User: The target is a sulfurtransferase TusA family protein from Alphaproteobacteria.

Target sequence: MHSTTPRQDSTVPDFHLDITDQVCPLTFVRTKLVIERMAPGQVVEVRLKGAEPLENVPRSVKEFGHSVLSLEAEGPSNGPNDIHILLIRKEKA

Starting minibinder: LMRTLRFIRRLASKYKNKLVKKLADFMVNLILDNPELSADEIAKRISKRASKYMKEAAKKSPKAKREVYDFAMKAQLYIAKNLDEENQ

All structures and binding effects here are computed rather than measured.

What does R66E/Y69E/Q76I do to the binder?

Reply: Predicted binding is greatly reduced, so the starting design remains the reference. Binder R66 loses its salt bridge to target E63, and Y69 gives up contact with target C24 and P25 and a hydrogen bond to S60. Those losses probably outweigh E69's new bonds to target N56 and R59 and I76's added contact with P25.

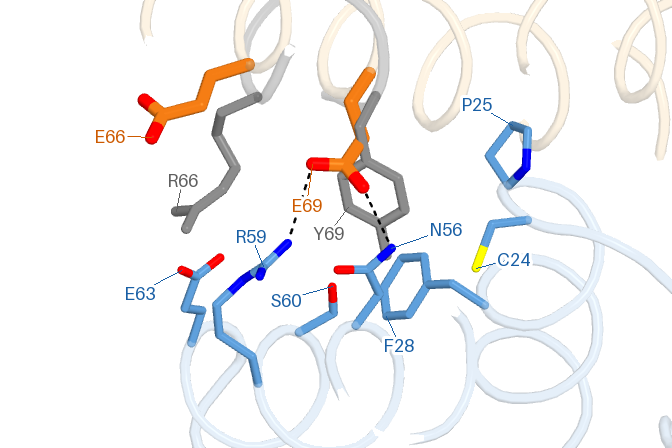
Y69E and R66E near target P25, R59, S60 and E63, with old side chains gray, new ones orange and target residues blue. These views use one predicted model apiece and draw its polar contacts as dashes; the description keeps to bonds found in a majority of the models.

User: What about K74Y?

Reply: Predicted binding is improved, making this the reference. The lysine, on binder helix 4, has no steady partner, whereas tyrosine lies against target F64, probably burying more of that aromatic ring.

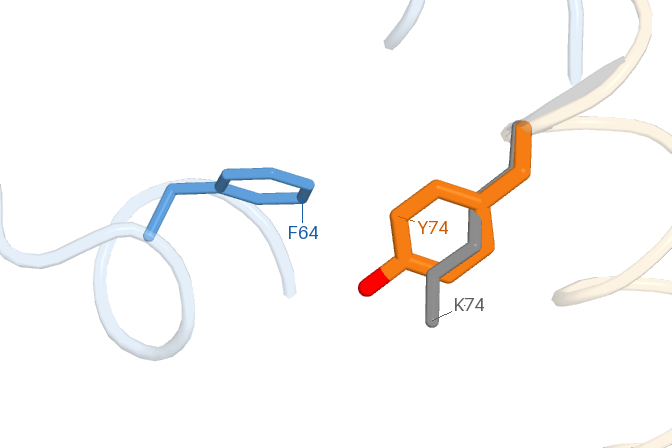
K74Y with target F64.

User: And R66H/A72R/M73Y?

Reply: Predicted binding is sharply reduced, and the reference stays. No reliable complex emerges, so the new contacts are unknown. In the reference, binder A72 meets target P25 and M73 meets F28 and F64; larger replacements may crowd this nonpolar patch.

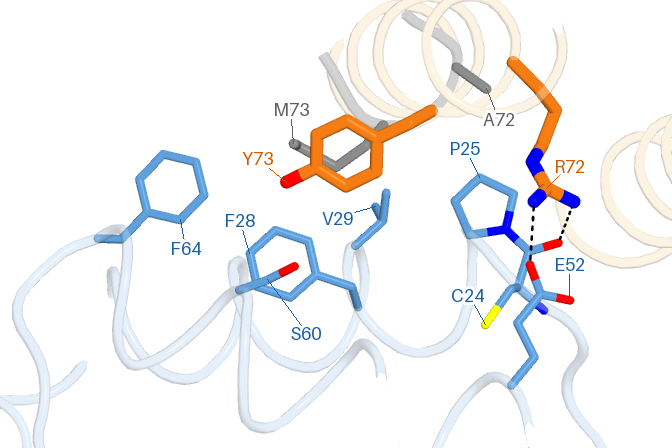
M73Y and A72R with target P25, F28 and F64.

User: How does S47A/A72G fare?

Reply: It becomes the reference, with improved predicted binding. On binder helix 3, A47 still touches target L26 but lacks serine's hydrogen bond to its backbone. G72 only grazes target P25, which binder A50 now meets. Smaller side chains may let the helices settle better, though neither mutation is tested alone.

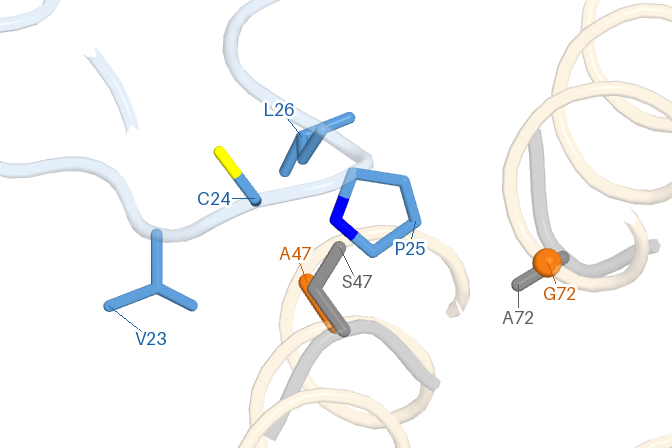
S47A and A72G with target P25 and L26.

User: What happens with M73L?

Reply: Predicted binding is reduced, so M73 stays. Leucine keeps target F28 but loses F64, and binder A50 and Q76 lose target P25 and V29, respectively. Methionine's longer, flexible chain seems better at spanning the two rings.

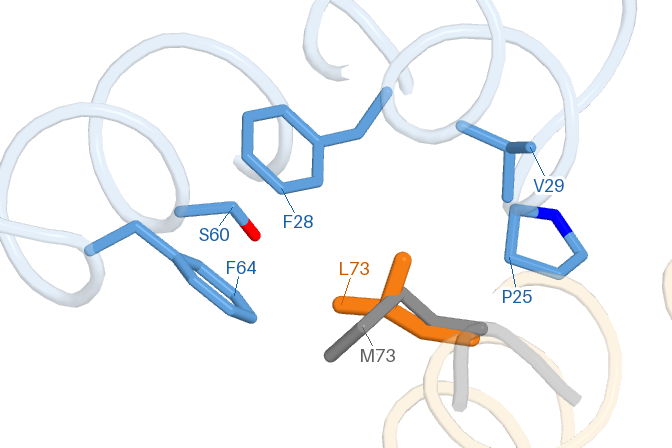
M73L with target F28, V29 and F64.

User: What about A47L/R66D/M73K?

Reply: Predicted binding is greatly reduced, and the reference stands. The model finds no dependable placement. Plausibly, leucine crowds target L26, aspartate repels target E63, or lysine brings an unwelcome charge to target F28 and F64.

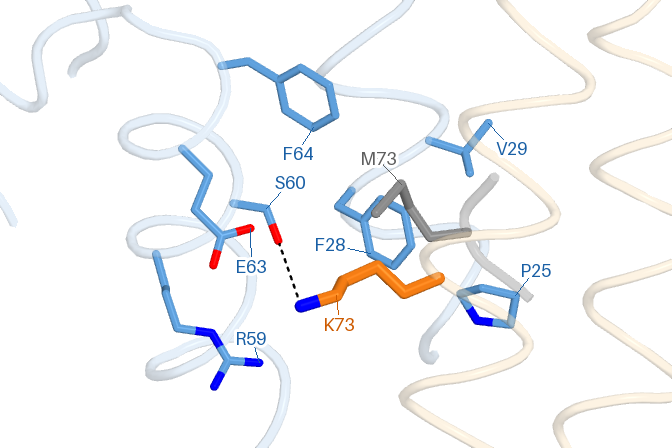
M73K with target F28 and F64.

User: And A47V/R66K?

Reply: This pair leaves predicted binding much reduced and is dropped. K66 preserves arginine's contacts with target R59 and E63, and V47 reaches target V23 as well as L26. However, binder A50, S51 and Q76 lose target contacts, and binder D70 nears the like-charged target E63, suggesting an unfavorable shift.

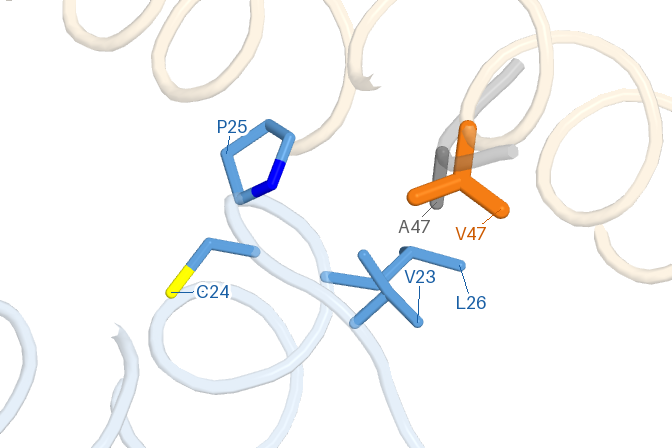
A47V with target V23 and L26.

User: What does R66W/L77W do?

Reply: Predicted binding is strongly reduced, so neither is kept. W77 retains leucine's contacts with target V29, K32 and L33 and adds a hydrogen bond to target E36. W66 rests against target N56 and R59 but cannot form the salt bridge to E63. That loss, or the added bulk, may be responsible.

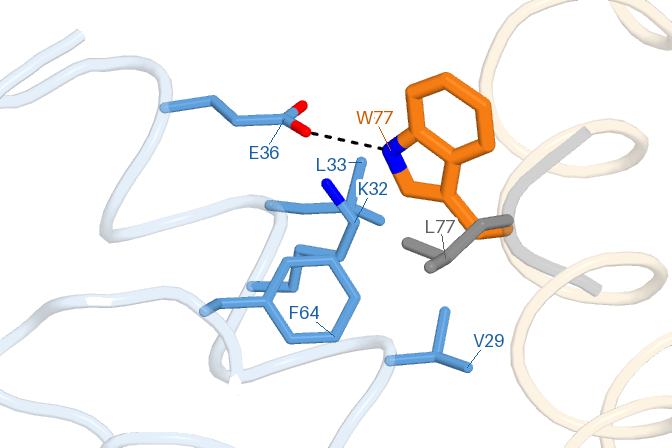
L77W with target V29, K32, L33 and E36.

User: How about A47L/M54F?

Reply: Predicted binding is greatly reduced, with no trustworthy complex, and the reference holds. Binder A47 and M54 normally meet target L26 and C24, respectively, and this stretch may lack room for bulkier groups.

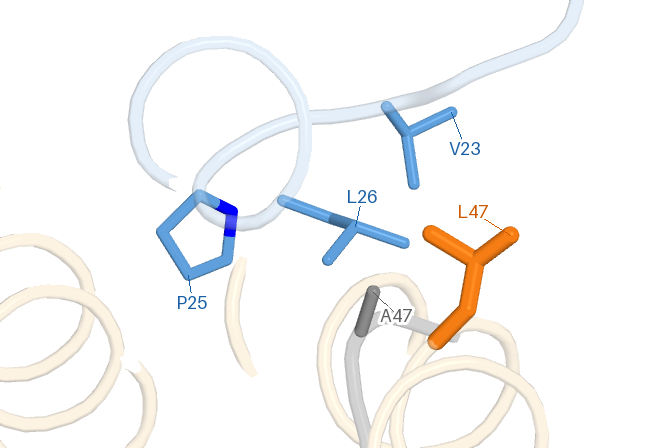
A47L with target V23, P25 and L26.

User: And Y74E?

Reply: Predicted binding is reduced, so tyrosine stays. Like the original lysine, glutamate finds no lasting contact, supporting the idea that target F64 prefers a ring to a charged neighbor.

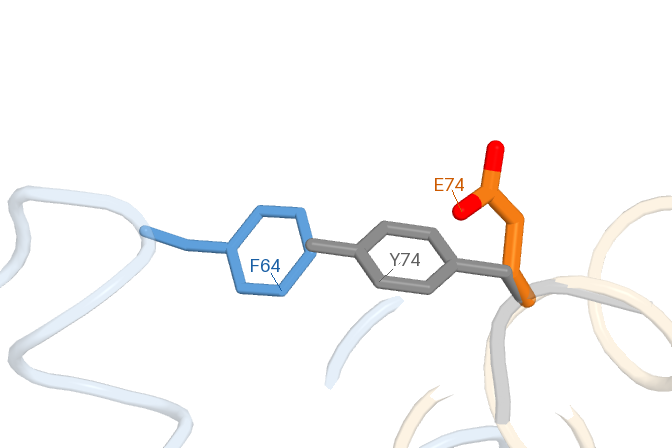
Y74E with target F64.

User: What comes of E36Q/A80L?

Reply: Predicted binding is improved, and both mutations join the reference. Binder position 36, in a loop, has no steady target contact either way. L80 sits against target L33, which alanine only brushes. Binder M73 gains target V29 and Q76 gains L26, while binder A43 and A50 lose contacts. Better nonpolar coverage is a likely explanation, though A80L is not isolated.

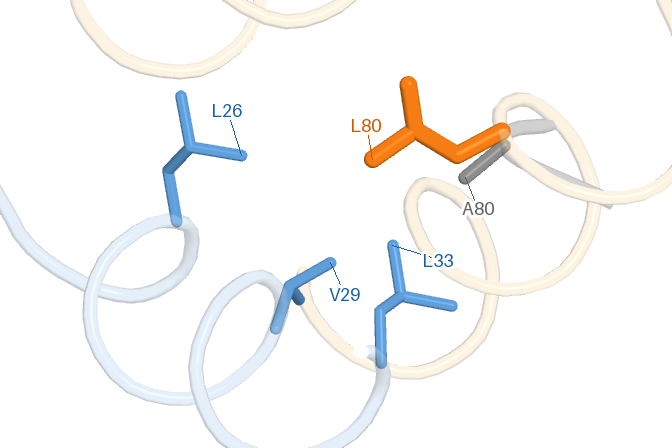
A80L with target L26, V29 and L33.

User: What about M54V?

Reply: This single mutation leaves predicted binding greatly reduced, so M54 stays. Valine appears too short to reach target C24 as methionine does, and binder R66 also stops lying against target R59.

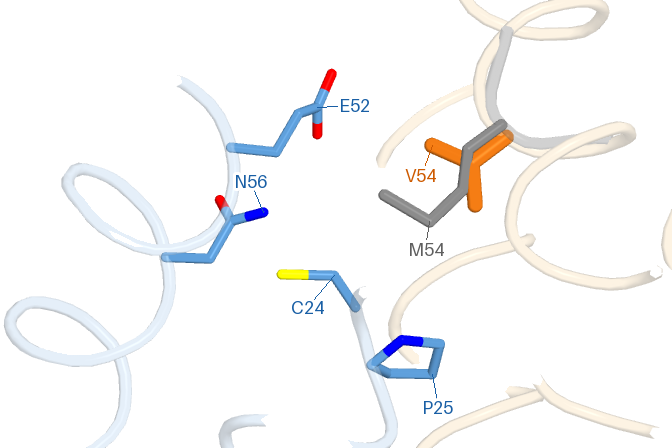
M54V with target C24 and P25.

User: And L77S/L80W?

Reply: Predicted binding is sharply reduced, and the reference is retained. W80 extends beyond target L33 to L26 and R30, but S77 loses L33 and only skims V29 and K32. Binder M73 also loses target V29. The larger ring apparently cannot replace the lost nonpolar coverage.

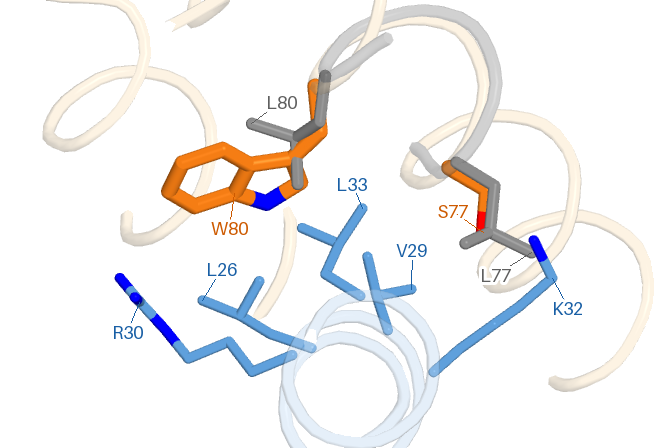
L80W and L77S with target L26, V29, R30, K32 and L33.

User: How does D40Y/A47G/L77A fare?

Reply: Predicted binding is greatly reduced, so all are discarded. Y40 trades a salt bridge with target R30 for a hydrogen bond to Q22. G47 loses target L26, and A77 keeps only a faint touch on V29, leaving K32 and L33. Any of these losses could contribute.

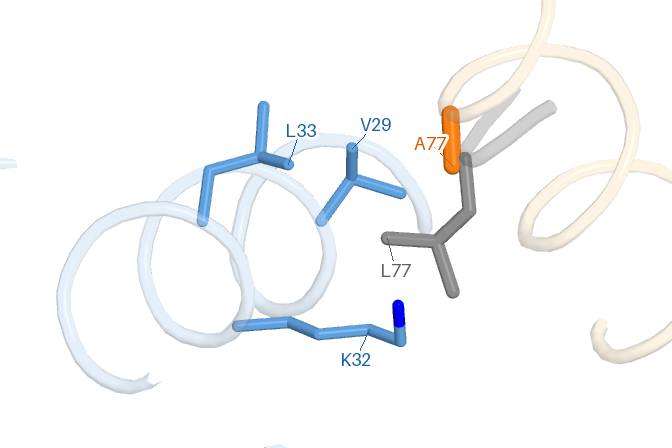
L77A with target V29, K32 and L33.

User: What about L1P/K44E/K48P?

Reply: The set enters the reference with improved predicted binding. Binder K44 puts positive charge near target R30, whereas E44 forms a salt bridge with it and a hydrogen bond to target Q22. Binder position 1 still has no steady contact, position 48 still only grazes target V23, and M73 gains target P25. The charge reversal is the likeliest cause, though it is not tested separately.

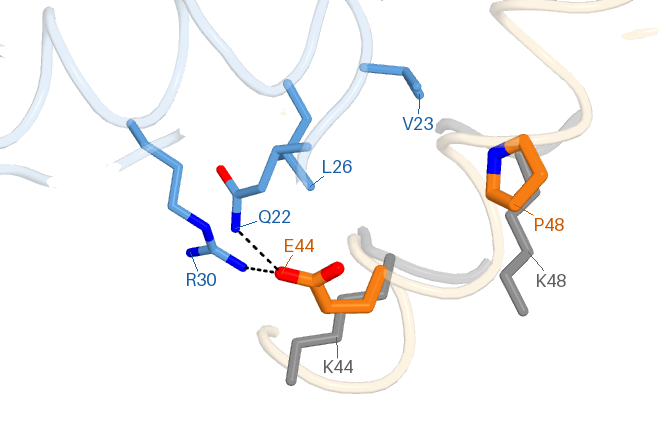
K44E and K48P with target Q22, V23 and R30.

User: And M73P/Q76M?

Reply: Predicted binding is strongly reduced, and the reference stays. M76 adds target P25 to glutamine's contacts with L26 and V29, but P73 keeps only F28, losing P25, V29 and F64. Proline may also distort helix 4. On helix 3, binder E44, S51 and M54 lose their respective contacts with target Q22, V23 and C24.

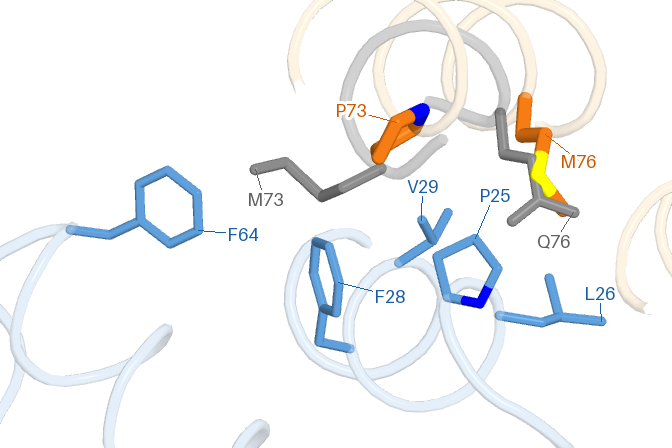
M73P and Q76M with target P25, L26, F28, V29 and F64.

User: Which design is best overall?

Reply: The one carrying L1P/E36Q/K44E/S47A/K48P/A72G/K74Y/A80L. Its predicted binding is greatly improved over the start, and its interface is modelled with confidence.

Final sequence: PMRTLRFIRRLASKYKNKLVKKLADFMVNLILDNPQLSADEIAERIAPRASKYMKEAAKKSPKAKREVYDFGMYAQLYILKNLDEENQ

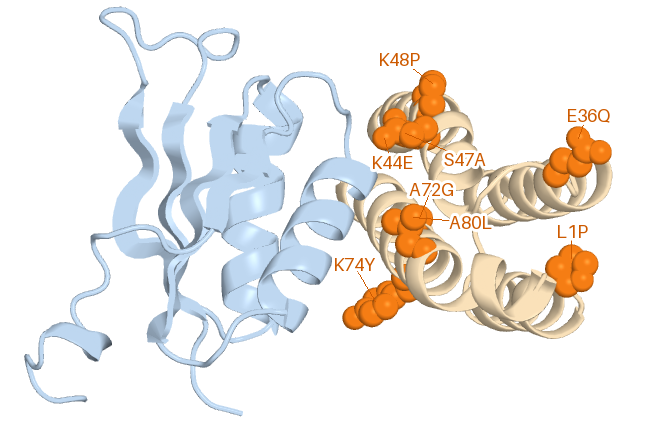
The final complex, with the target pale blue, the binder pale orange and side chains that differ from the start as orange spheres.

User: What does this target want from a binder?

Reply: The predictions favor nonpolar coverage from helices 3 and 4. Single mutations give the clearest evidence: methionine at binder 54 for target C24, methionine at 73 for F28 and F64, and tyrosine at 74 for F64. Combined mutations suggest alanine at 47 against target L26, glycine at 72 near P25, tyrosine at 69 over C24 and P25, and leucines at 77 and 80 around L33.

Around this core, they favor complementary charges: binder D40 and E44 facing target R30, and R66 facing target E63. Binder K65 and K81 pair with target E52 and E36, respectively, but are never varied.

The predictions disfavor shortening binder 54 or 73 and placing charge at 74. Less certainly, they argue against shrinking 77, enlarging 47 or 72, and replacing R66.